The starting design is a 69-residue helical minibinder set against a nuclear transport factor 2 family protein from Zooshikella.

Target sequence: MSLEHSLQQFLTTFQQLGANNLSPLSTLYTEDVVFSDPLGTHLGLDQVTRYFENMYQEVSYLQFEFKAAWLAPPHHVTQPWIMTFQHQRLPQKSINVEGVSLLHFNNTGLVSQHQDFFDLGAMLYEQLPVLGKLIRFIKKKAAA

Starting binder sequence: NEEDEEEAREIAEEMAEDIRELNESDDEDDPLNKAMKGTLLFAFETLIAVVAEDNEDLAEEVEEIKNSV

Predicted complex (target, then binder):
């Protein structure tokens, strides 16, 4: 299976994930996958599955827009994306986060390494408007 | 001044409400919720420190608000 075909199957399946449809994760990743992002590292399919379960339960909406990828055959893909989500409990607005995934596909088309990069600080700032209020308050006190 | 003191209280109460909403989650181990709560608790300590330079009684009040969550 070509790297491009493996990537397209990965992205198609990934787009269909949801709170009630996470069973396809076992078709995407090896049993010993290493998944990491700015929030932490997860070793093995069981930990990755739990991480996705938690994430989808805490959002009312989550979707990815996948941009053009860079392929480095036979194993490596750099996949840029935009994630849009809305937290279930905090101020109800959609948050846009740009990111990139570094993916390693094995010889059978499963991902064995998945590393996400995104600006966690910018995401938290968008999600918690009070942080902006605090920063403005601090600046006012420092300027006085 | 009284405007700054009221603003500090309003910021503290808003941070506390956000923590209370995050505490309503059924999954205490969610990494995003943990990151948001940790960020808000750090923000509380920052607010307390800034306020304490001018008003130690207000800093104690803000700390009490933090501890209410």
């Amino acid at each position: 299976m070509s790297l491009e075909h493996s990537l397209q199957q990965f992205l198609t399946t990934f787009q269909q994930l949801g709170a009630n449809n996470l069973s396809p994760l076992s078709t995407l990743y090896t049993e010993d996958v290493v998944f990491s992002d700015p929030l932490g590292t997860h070793l093995g399919l069981d930990q990755v599955t739990r991480y996705f379960e938690n994430m989808y339960q805490e959002v009312s909406y989550l979707q990815f827009e996948f941009k053009a990828a860079w392929l480095a055959p036979p194993h490596h893909v750099t996949q840029p994306w935009i994630m849009t989500f809305q937290h279930q409990r905090l101020p109800q607005k959609s948050i846009n986060v740009e990111g990139v995934s570094l993916l390693h596909f094995n010889n059978t088309g499963l991902v064995s390494q998945h590393q996400d990069f995104f600006d966690l600080g910018a995401m938290l700032y968008e999600q918690l408007p009070v942080l902006g209020k605090l920063i403005r308050f601090i600046k006012k006190k420092a300027a006085a | 001044n009284e405007e700054d003191e009221e603003e500090a209280r309003e910021i503290a109460e808003e941070m506390a409400e956000d923590i209370r909403e995050l505490n309503e989650s059924d999954d205490e181990d969610d990494p995003l919720n943990k990151a948001m709560k940790g960020t808000l608790l750090f923000a509380f300590e920052t607010l307390i420190a800034v306020v304490a330079e001018d008003n130690e009684d207000l800093a104690e009040e803000v700390e009490e608000i933090k501890n209410s969550v």

All structures and outcomes here come from computational prediction, not measurement, and real binding may differ.

The binder's first two helices make most of the contact. Its A8, I11, M15 and L47 cover a nonpolar patch formed by the target's V130, L134 and F137, while acidic binder residues pair with the target's K133, K140 and K141. The binder's connecting loop and the start of helix 2 sit near the target's N54, E58 and H87. Each candidate is built on the best design so far, called the baseline, and compared with it.

E6Q/D26K is predicted to strengthen binding and becomes the baseline. Neither position holds a steady contact with the target before or after, although the binder's L32 now packs against the target's M123. Making the binder less negative may help, but direct contacts at these positions do not explain the gain.

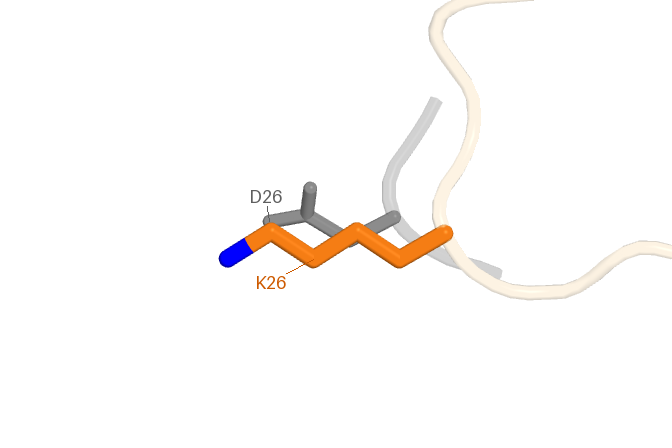
D26K, with the old side chain in gray and the new in orange; target residues, blue in close-ups, are too distant to appear here. The close-ups each come from a single predicted structure, whose polar contacts are dashed; some don't hold up in repeat predictions, and the text doesn't count them.

With D4E/L22I/D30G, predicted affinity is higher, and all three replacements carry forward. The longer E4 switches its salt bridge from the target's K140 to K141. I22 gives up the leucine's packing on the target's L90 and only grazes R89. G30 removes an acid near the target's acidic E58, and the binder's neighboring P31 and L32 gain packing on the target's M55. A flexible glycine may let helix 2 settle better, outweighing the loop's lost hydrogen bonds to the target's N54 and E58, though no replacement is tested alone.

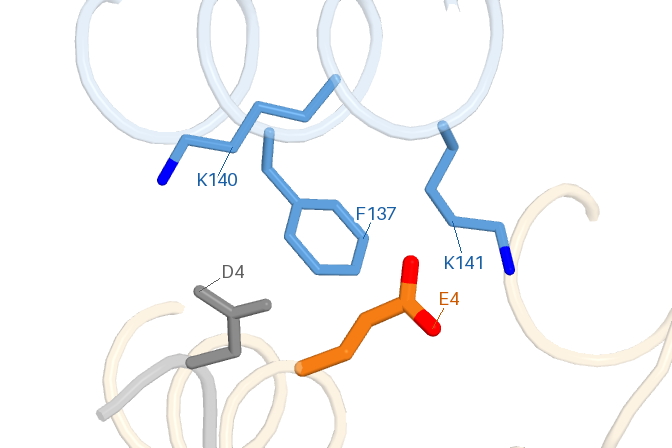
D4E beside the target's F137, K140 and K141.

The predicted effect of A35G/L40S/L47F is strongly negative. G35 and S40 hardly reach the target's L124 and L128, which their predecessors packed against, and the binder's T39 loses the target's L131. F47 keeps the leucine's partners, the target's L134 and F137. Thinner nonpolar contact is a plausible cause, and glycine may also destabilize the helix.

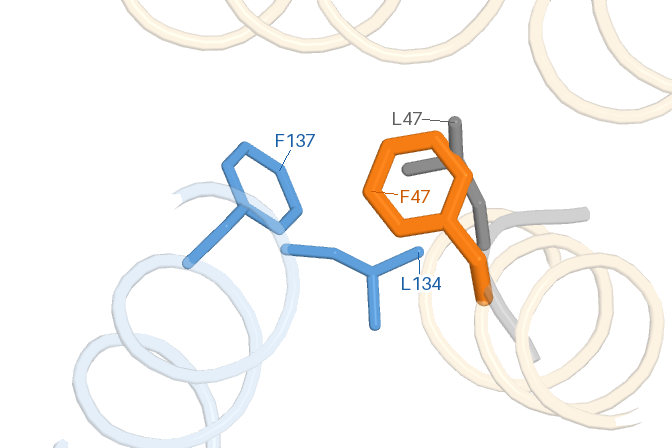
L47F with the target's L134 and F137.

I11F/A35Q/M36K greatly reduces predicted binding. F11 keeps the same target partners, and Q35 extends beyond the target's L124 to L39 and L120. K36 forms hydrogen bonds to the target's H87 and Q127 but no longer packs on H87, and the binder's L32 loses that contact too. Placing an amide and a charge among leucines probably costs more than the new bonds return.

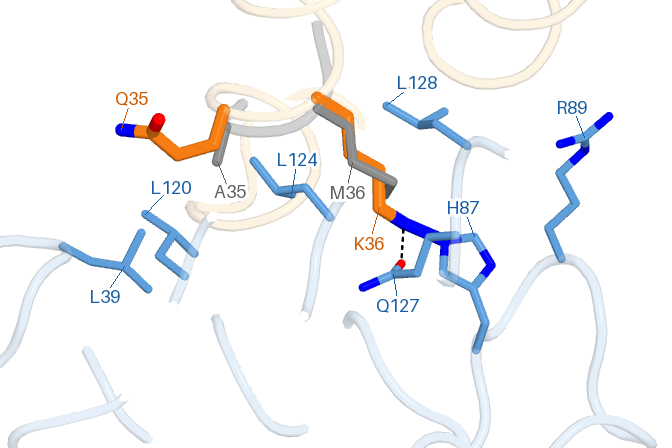
M36K and A35Q among the target's L39, H87, L120, L124, Q127 and L128.

Predicted binding is essentially unchanged by E7Y/L40M, so the baseline stays. Y7 trades the salt bridge with the target's K140 for packing on K133 and still touches F137. M40 covers the target's L128 as leucine did, suggesting that another sizable nonpolar side chain can serve there.

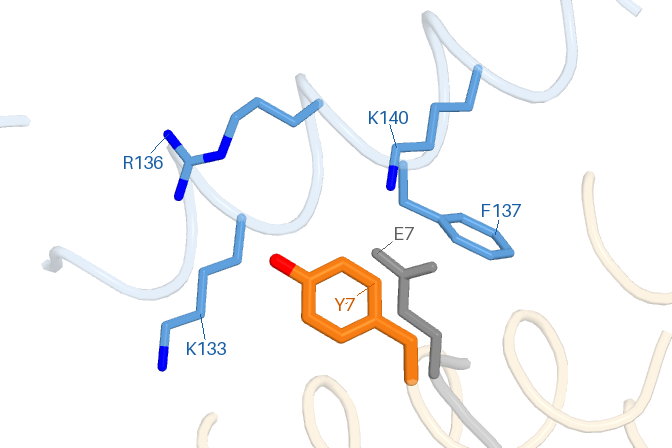
E7Y near the target's K133, R136, F137 and K140.

For E14I/L32N, predicted affinity is lower. I14 still packs on the target's V130 and K133 but cannot form the salt bridge to K133. N32 keeps the backbone hydrogen bond to the target's E58 and adds a bond to Q127, yet loses the leucine's packing on M55, E58, F85 and H87. Either loss could account for the decline.

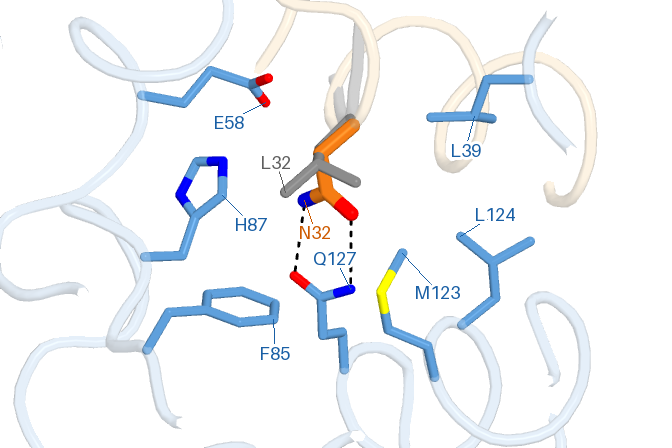
L32N surrounded by target residues including E58, F85, H87 and Q127.

D18E/E21G makes no clear difference to predicted affinity and is not kept. E18 preserves the salt bridge to the target's R89 and adds packing on L128. G21 drops a second bridge to that arginine, while the binder's N33 gains a hydrogen bond to it. One acidic partner may be enough, or the changes may offset each other.

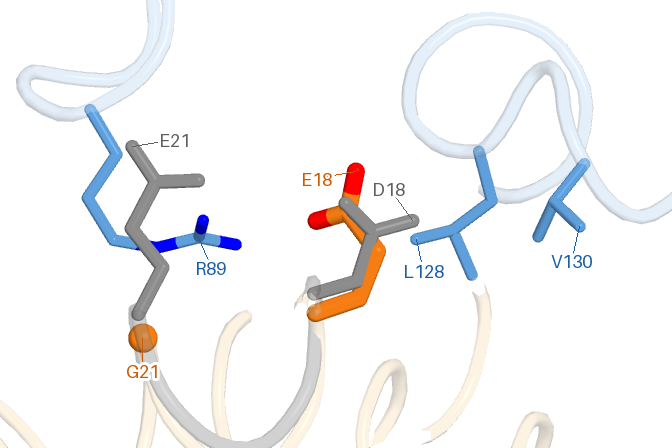
D18E and E21G with the target's R89, L128 and V130.

L32Y/L47M is predicted to weaken binding sharply. Y32 still touches the target's E58 and H87 and reaches M123, but leaves M55 and F85, so the larger ring may not fit where leucine did. M47 retains the target's L134 and F137, and the contacts do not reveal its share of the effect.

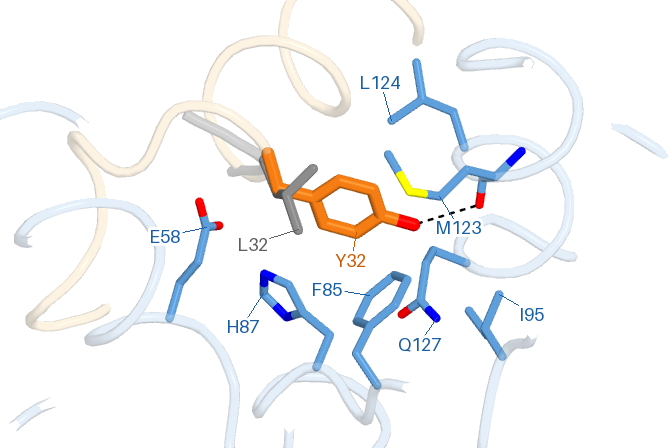
L32Y near the target's E58, F85, H87 and M123.

Predicted affinity is also much lower with N33R/L47M. R33 keeps the backbone bond to the target's E58 but loses the asparagine's side-chain bonds to E58 and H87, and brings a positive charge close to R89. The binder's E21 loses its bridge to that arginine, and its L32 and M36 come off the target's H87. Repulsion is a reasonable explanation, but M47, despite unchanged contacts, is shared with the previous candidate and may contribute.

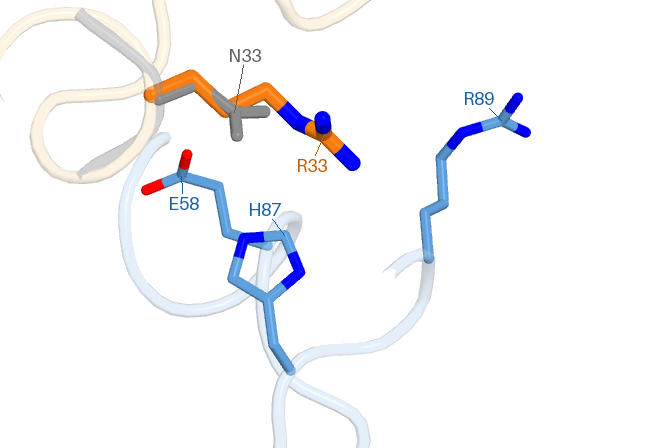
N33R beside the target's E58, H87 and R89.

E7A/E21D/L32T has a large negative predicted effect. A7 and the shortened D21 lose salt bridges to the target's K140 and R89, respectively. T32 hydrogen-bonds to the target's E58 but gives up all the leucine's packing. Since earlier candidates lost each of those bridges at little net cost, position 32 is the likeliest source.

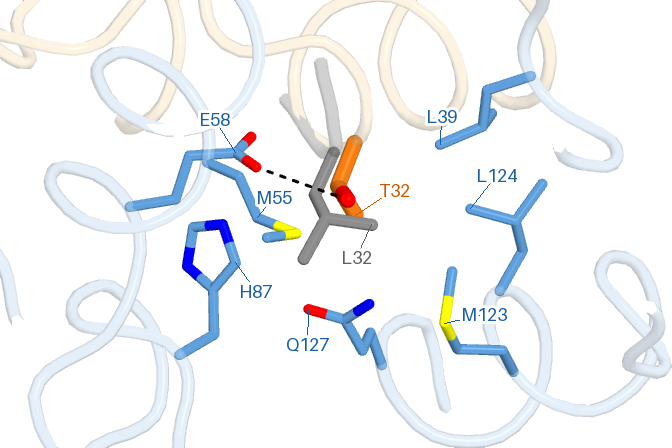
L32T with target residues including M55, E58 and H87.

P31L/A35M lowers predicted affinity. L31 keeps the target's Y51 and gains L39 and a backbone bond to E58, but leaves N54 and M55. M35 spreads from the target's L124 to L39 and L120. Meanwhile the binder's L32 loses the target's M55, E58 and F85, suggesting that added bulk on either side displaces it.

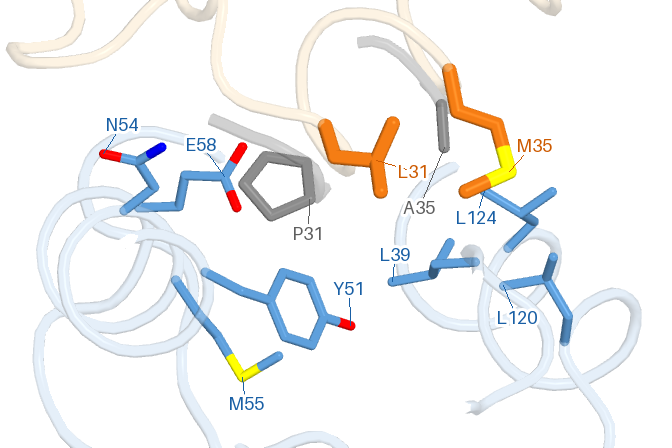
P31L and A35M among the target's L39, Y51, N54, M55, L120 and L124.

The predicted effect of G30S/L32M is negative. S30 packs on the target's N54, where glycine only brushed E58. M32 moves away from the leucine's partners to the target's L39, L120 and M123, while the binder's P31 loses the target's N54 and M55. The start of helix 2 appears to shift, so nonpolar character at 32 may not be sufficient.

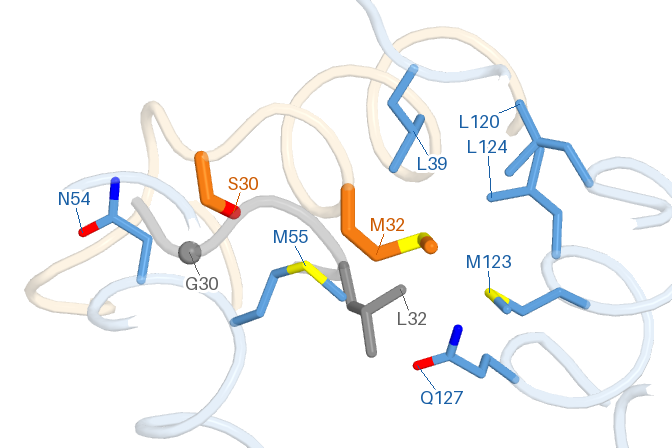
L32M and G30S near the target's L39, N54, M55, L120 and M123.

Predicted binding is improved by D27N/E63Q, which becomes the new baseline. D27 made only marginal contact, whereas N27 packs on the target's Q57 and hydrogen-bonds to its backbone and to Q88. The amide can donate hydrogen bonds and brings no negative charge toward the target's E58, which probably helps even as the binder's L32 loses the target's F85. Q63, in helix 3, has no steady contact before or after, and its contribution is unresolved.

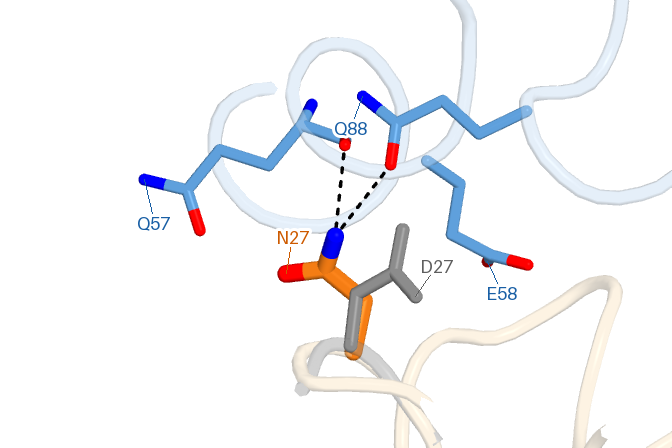
D27N with the target's Q57, E58 and Q88.

A8F/V50F is predicted to weaken binding. F8 adds the target's K141 to its existing contact with F137, and F50 stays on K141. However, the binder's L47 loses the target's L134 and F137, and its T39 loses L131. The two rings may prop helix 2 away from the nonpolar patch.

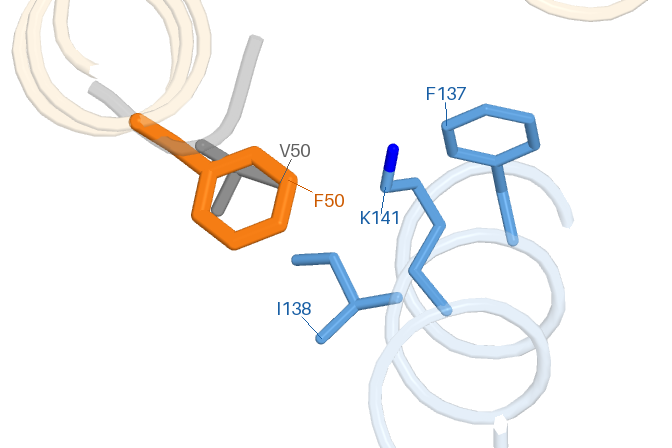
V50F beside the target's F137, I138 and K141.

G30S/L32M, now made on the baseline containing N27, gives much lower predicted affinity. S30 again meets the target's N54, and M32 leaves M55, E58 and H87 for L120 and M123. The binder's N27 also loses both its hydrogen bonds, which may explain the larger penalty this time.

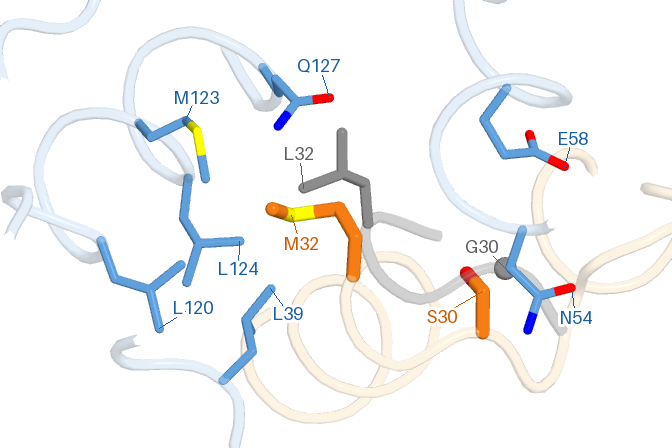
L32M and G30S with the target's N54, E58, L120 and M123.

With I11Q/G30K, predicted binding is reduced. Q11 touches the target's V130 and bonds to the backbone of K133, but gives up L134 and F137, a nonpolar surface likely better suited to isoleucine. K30 packs on the target's N54 and E58 without forming a salt bridge, and the binder's N33 loses its side-chain bond to E58.

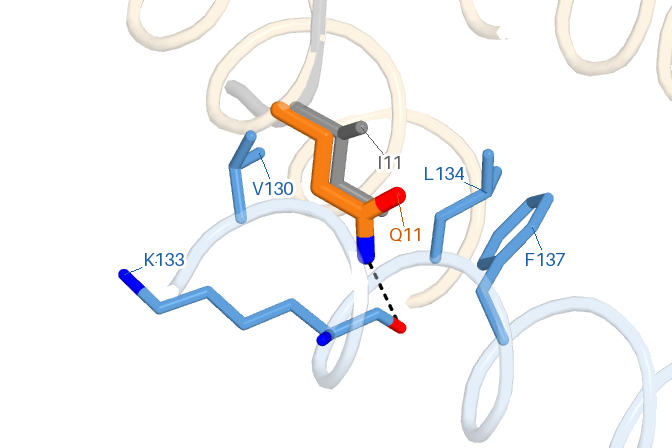
I11Q near the target's V130, K133, L134 and F137.

The best design overall carries D4E/E6Q/L22I/D26K/D27N/D30G/E63Q. Its predicted affinity is much higher than that of the starting design, and its interface is modelled with confidence.

Final binder sequence: NEEEEQEAREIAEEMAEDIREINESKNEDGPLNKAMKGTLLFAFETLIAVVAEDNEDLAEEVQEIKNSV

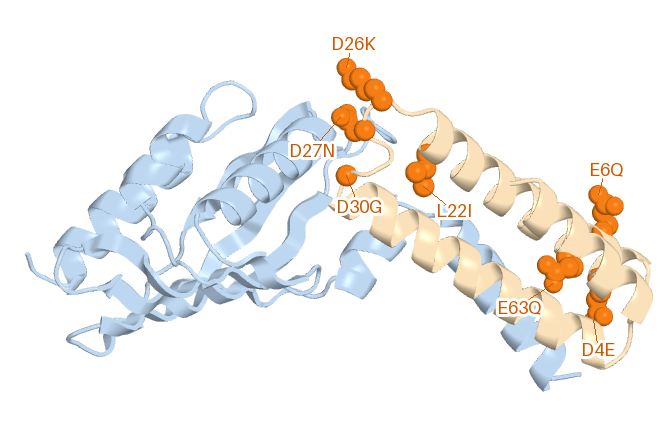
The final complex, with the target in pale blue, the binder in pale orange and side chains that differ from the start as orange spheres.

Because the replacements came in groups, conclusions about single positions are inferences. The predictions favor a nonpolar core, with the binder's I11 and L47 on the target's L134 and F137, its M36 against the target's H87 and L128, and leucine or methionine at 40. The binder's L32, against the target's M55, E58 and H87, has the most consistent support: every candidate replacing it is predicted to bind less well, whether the substitute is polar, aromatic or flexible.

Around that core, the predictions favor glycine at binder position 30, proline at 31, asparagines at 27 and 33 for hydrogen bonding, and compact side chains such as A8, A35 and V50. Acidic binder residues suit the target's R89, K133, K140 and K141, though some individual bridges look dispensable. They disfavor acids in the loop near the target's E58, a positive charge beside its R89, polar groups in place of nonpolar packing, and extra bulk that gains local contacts while displacing existing ones.